The surface covered by this antibody Fv is a mostly helical patch on a HEAT repeat domain-containing protein from Bacillota. It mixes exposed aromatic rings with acidic and basic side chains.

Target sequence: MNDQKEIEKIKKLTEKKKTAPIIKMMGKADSDVLVVALDALGKIGDEDSFNMITHYLEHEDAKVRVAACKAALVIDTEYMKTRVRHQLMVETDPEAKKQMQEAMNSSKETRV

Starting Fv: VH: QVQLQESGPGLVKPSQTLSLTCSFSGFSLSTTASAVGWIRQPSGKGLEWLAYIFYDGDAYYNPSLKSRLTISKDTSKNQVSLKITSVTAADTAVYFCARAELWAFSYWGQGTLVTVSS VL: DIQMTQSTSSLSASVGDRVTITCRASQRVFNIVAWYQQKPGKAVKLLIYYASSLQSGVPSRFSGSGSGTDYTLTISSLQQEDFATYFCQQYLSDPGTFGQGTKLEIK

Residues are numbered sequentially along each chain, not by an antibody scheme, and binder residues are marked heavy or light. The structures and all effects on binding are computed, judged from a model's view of the interface rather than measured. Each mutant is made from the template, the best design so far, and compared with it.

Problem: The starting design has no reliably modelled pose, so the contacts of light D94 in CDR-L3 are unknown. What does light D94→A do?

Solution: Predicted binding is improved, and this mutant becomes the template. The backbone of light A94 hydrogen-bonds to target E78. An aspartate here would probably repel that glutamate, whereas a small, neutral alanine lets the loop approach.

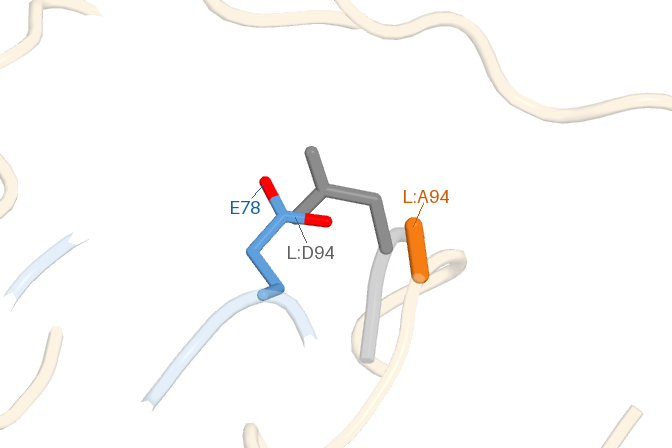
Light D94→A beside target E78, with the old side chain gray, the new one orange and the target residue blue. Throughout, dashed lines are the polar contacts of just the one model drawn; only those that persist from model to model count as bonds in the text.

Problem: Heavy E101 in CDR-H3 only grazes target T82. How does heavy E101→D fare?

Solution: It ranks higher and is carried forward. The aspartate keeps the charge, is one carbon shorter and makes the same marginal contact with target T82, so the contacts do not explain the gain.

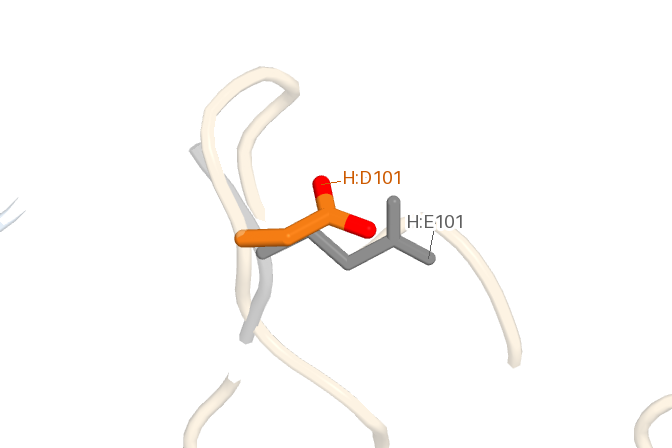
Heavy E101→D, with no target residue near enough to draw.

Problem: Heavy Y60 in CDR-H2 rests against target E78 and hydrogen-bonds to target R85. What follows from heavy Y60→S?

Solution: The calculation favors serine, which joins the template. Heavy S60 hydrogen-bonds to target E78, while the bond to target R85 is gone and heavy A33 also loses touch with that arginine. A short hydroxyl side chain may suit the glutamate better than a bulky ring does.

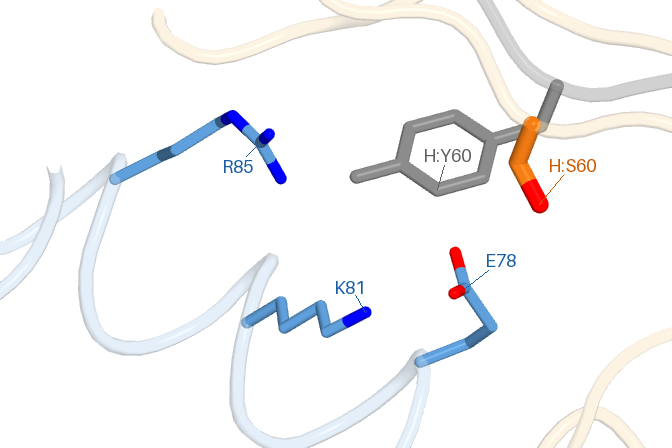
Heavy Y60→S with target E78, K81 and R85.

Problem: Heavy A33 in CDR-H1 lies against target H86 and M89, and heavy D56 in CDR-H2 forms salt bridges with target R85 and K108. What happens with heavy A33→Y and heavy D56→E together?

Solution: Predicted binding is reduced, and the template stays. Of those target partners, heavy Y33 keeps only M89 and heavy E56 only R85. Heavy Y52 gains contact with target E78, but light A94 loses it, and heavy Y55 no longer packs against target R85 and M89. The larger side chains may shift the fit, though neither can be blamed alone.

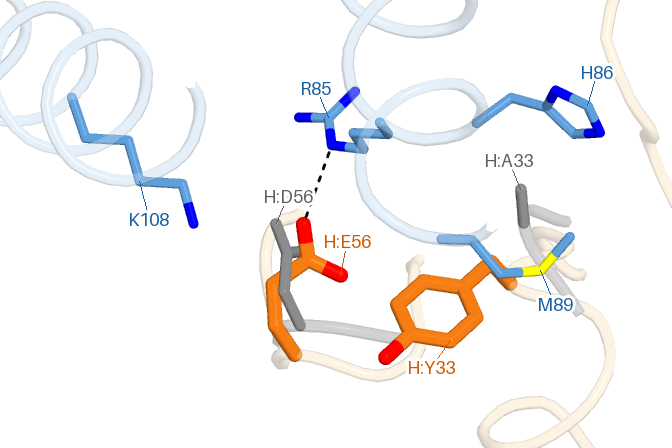
Heavy A33→Y and D56→E with target R85, H86, M89 and K108.

Problem: Light S93 in CDR-L3 brushes target T77 and E78. Does light S93→G matter?

Solution: Predicted binding is essentially unchanged, so serine is retained. Glycine keeps a faint contact with target E78 alone, suggesting that the serine side chain contributes little.

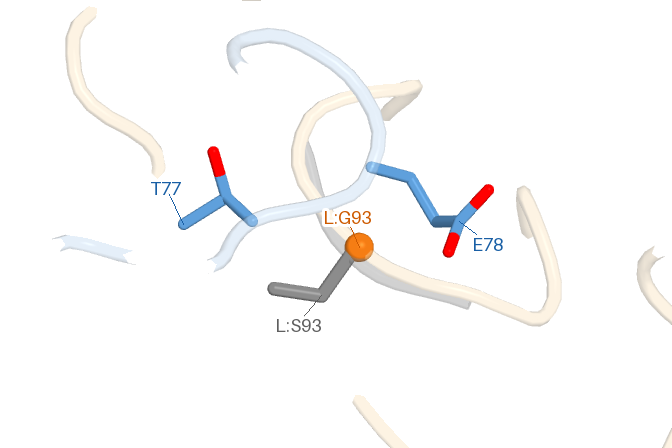
Light S93→G with target T77 and E78.

Problem: Heavy Y55 in CDR-H2 hydrogen-bonds to the backbone of target R85 and leans on target R85 and M89. What is the effect of heavy Y55→E?

Solution: The mutant ranks about level with the template and is not adopted. The glutamate makes no lasting target contact, while heavy A33 regains contact with target R85. The tyrosine seems dispensable, perhaps because that contact or an extra negative charge near a basic patch offsets its loss.

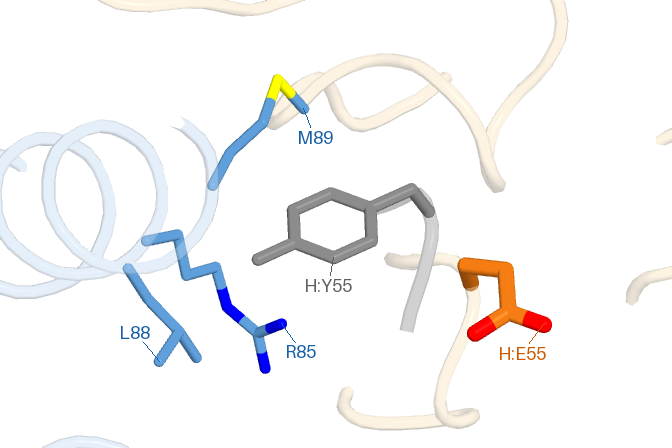
Heavy Y55→E with target R85, L88 and M89.

Problem: Heavy F54 in CDR-H2 sits against target T82 and R85, and heavy S60 hydrogen-bonds to target E78. How does the pair heavy F54→Y and heavy S60→Y compare?

Solution: It ranks lower, and both changes are dropped. Heavy Y54 hydrogen-bonds to target T82 and still contacts target R85, and heavy D58 gains a salt bridge to target K108. Heavy Y60 touches target E78 without the hydrogen bond. Undoing the earlier favorable serine is a likely cost, but the effect of heavy Y54 is not isolated.

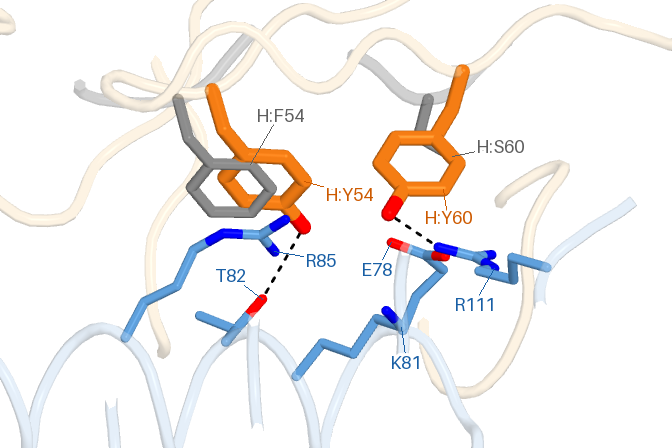
Heavy F54→Y and S60→Y with target E78, K81, T82, R85 and R111.

Problem: What if heavy F54→Q alone replaces the ring lying on target T82 and R85?

Solution: The calculation shows no clear preference, and the template keeps phenylalanine. Glutamine contacts target R85 but not T82, which heavy L102 also leaves. Heavy Y52 now packs against target E78, and heavy D56 against target R85. These shifts may balance out, so a ring does not appear essential here.

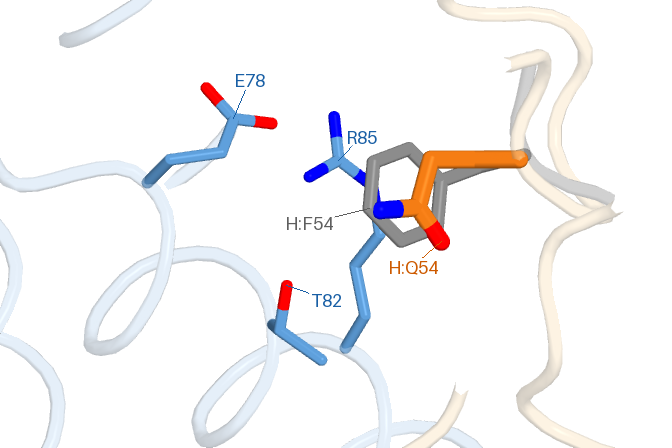
Heavy F54→Q with target E78, T82 and R85.

Problem: In the template, light A94 nestles against target E78. What does light A94→H bring?

Solution: Histidine is disfavored by the calculation, so alanine remains. Light H94 only skims target E78, and heavy D58 loses contact with target K108. With both aspartate and histidine ranking below alanine, this position seems to prefer a small, neutral residue.

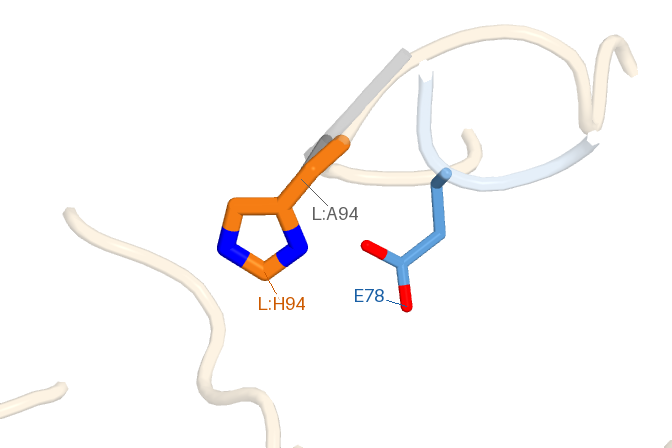
Light A94→H with target E78.

Problem: Light F30 in CDR-L1 lies across target E47 and F50. Where does light F30→N rank?

Solution: Lower than the template, which stands. Asparagine reaches the same two residues, so the difference probably lies in the kind of contact: a small polar amide covers the ring of target F50 less well than another aromatic ring.

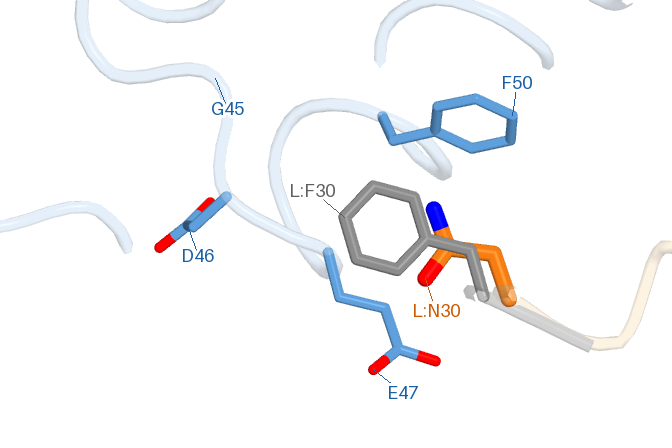
Light F30→N with target G45, D46, E47 and F50.

Problem: Heavy F54 contacts target T82 and R85. What comes of placing a positive charge there with heavy F54→K?

Solution: Predicted binding is greatly reduced, and the change is discarded. Lysine forms a salt bridge with target E78 but lies against target R85, bringing like charges together. Heavy Y52 and W103 gain contacts with target E78 and Y79, respectively, while heavy D56 and D58 lose target K108 and heavy L102 loses target T82. Since neutral glutamine is tolerated, repulsion is a likelier cause than loss of the ring.

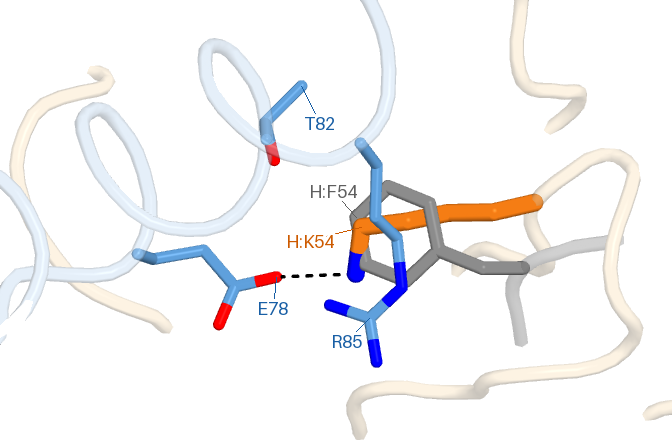
Heavy F54→K with target E78, T82 and R85.

Problem: Light I32 in CDR-L1 touches the rings of target F50 and Y79. How does the interface respond to light I32→W?

Solution: The mutant ranks far lower and is set aside. The complex can no longer be modelled with confidence, leaving no contacts to read. Tryptophan may simply be too large for the space beside the two rings.

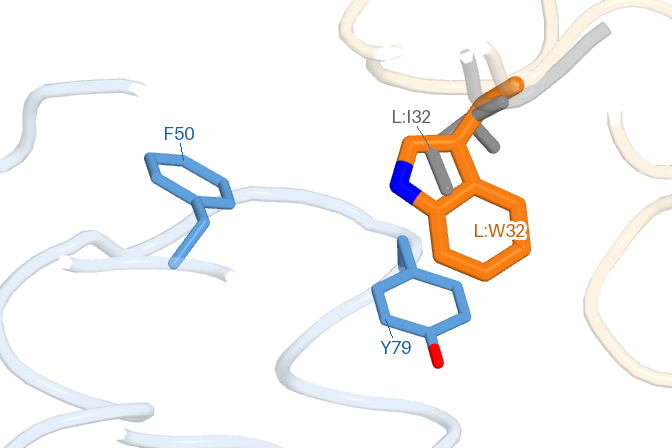
Light I32→W with target F50 and Y79.

Problem: Heavy Y55 contacts target M89 and both the side chain and backbone of target R85. What about heavy Y55→R?

Solution: The calculation disfavors arginine, and tyrosine stays. Heavy R55 retains only the contact with target M89. Glutamate loses more contacts at no evident cost, so the likely problem is positive charge near target R85.

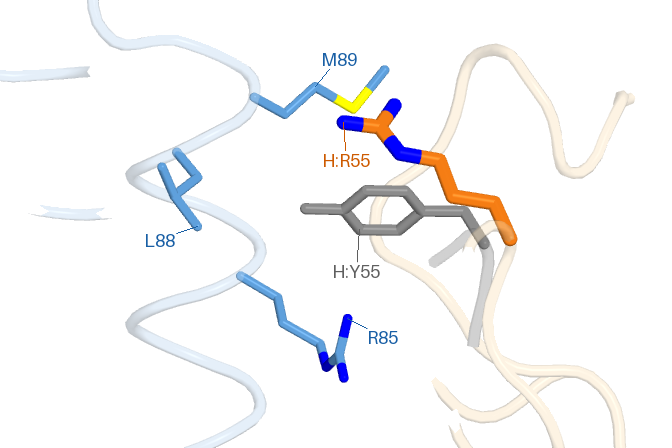
Heavy Y55→R with target R85, L88 and M89.

Problem: Light I32→M exchanges the branched side chain on target F50 and Y79 for an unbranched one. What is the result?

Solution: Predicted binding is reduced, so the template keeps isoleucine. Methionine touches both rings, and the contacts alone do not account for the drop. Taken with the tryptophan mutant, it suggests that a compact, branched shape fits best.

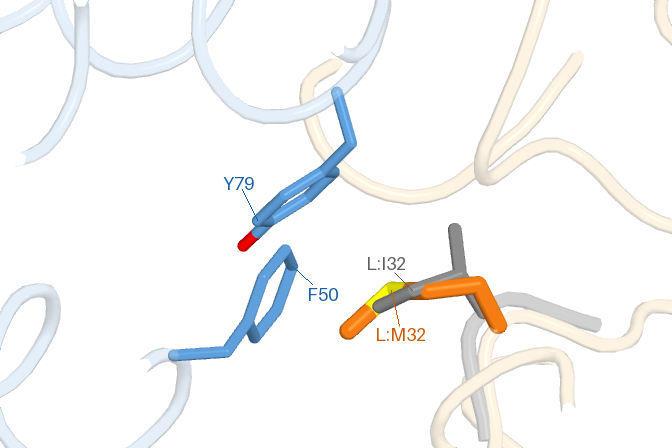
Light I32→M with target F50 and Y79.

Problem: Neither heavy W103 in CDR-H3 nor light G96 in CDR-L3 has a persistent target contact. What do heavy W103→G and light G96→L do together?

Solution: The pair improves predicted binding and enters the template. Heavy G103 just reaches target T82, light L96 just reaches target E78, and heavy Y52 gains packing against target E78. Moving bulk from one loop to the other may help the two chains settle onto the target, but the new contacts are modest and neither change can take the credit alone.

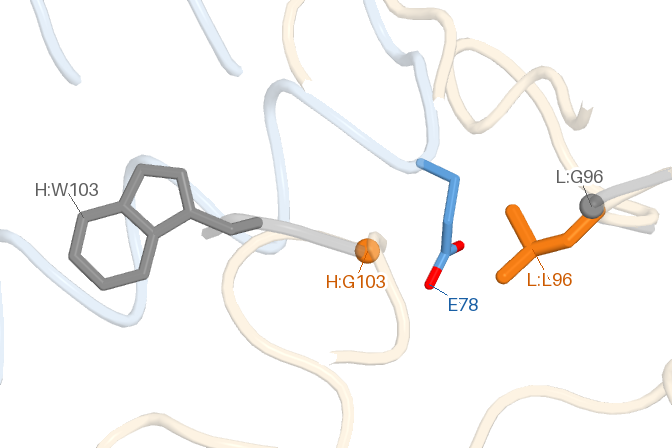
Heavy W103→G and light G96→L with target E78, the old binder superimposed on the new pose.

This last mutant is the best of the series. It carries heavy Y60→S, E101→D and W103→G with light D94→A and G96→L, ranks far above the starting design and has a confidently predicted interface.

Final Fv: VH: QVQLQESGPGLVKPSQTLSLTCSFSGFSLSTTASAVGWIRQPSGKGLEWLAYIFYDGDASYNPSLKSRLTISKDTSKNQVSLKITSVTAADTAVYFCARADLGAFSYWGQGTLVTVSS VL: DIQMTQSTSSLSASVGDRVTITCRASQRVFNIVAWYQQKPGKAVKLLIYYASSLQSGVPSRFSGSGSGTDYTLTISSLQQEDFATYFCQQYLSAPLTFGQGTKLEIK

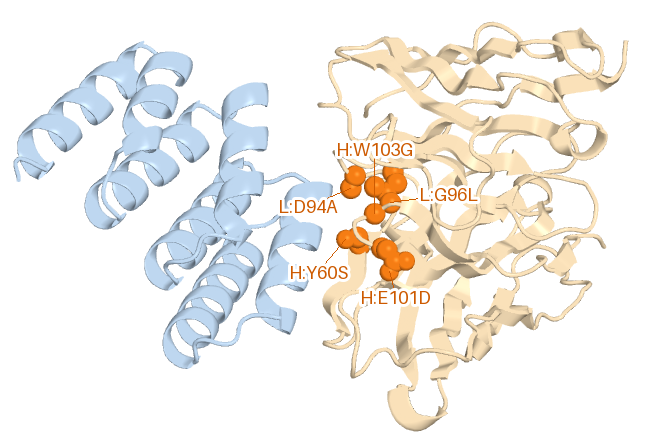
The whole final complex, with the target pale blue, the binder pale orange and side chains that differ from the start as orange spheres.

The predictions favor a binder that meets the target's aromatic residues with well-fitted hydrophobic side chains. Light F30, I32 and L92 cover target F50, and light I32, Y50 and Y91 surround target Y79, with a salt bridge from light R28 to target E47 alongside. Phenylalanine is preferred to a small polar residue at light 30, and isoleucine to longer or bulkier ones at light 32.

Around target E78, they favor hydrogen-bond donors and room to approach. Heavy Y52, heavy S60 and the backbone of light L92 supply the bonds, and small, neutral side chains do best at heavy 60 and light 94. Nearby, glycine at heavy 103 and leucine at light 96 are favored as a pair, as is aspartate over glutamate at heavy 101.

On the basic side, heavy D56 and D58 pair with target R85, and heavy D58 also with target R111, while heavy A33, F54, Y55 and L102 cover the helix from target T82 to M89. Heavy 54 tolerates glutamate's neutral relative, glutamine, and heavy 55 tolerates glutamate itself. The predictions argue against positive charge at either position, against an acid or a large residue at light 94, and against a bulky ring at light 32.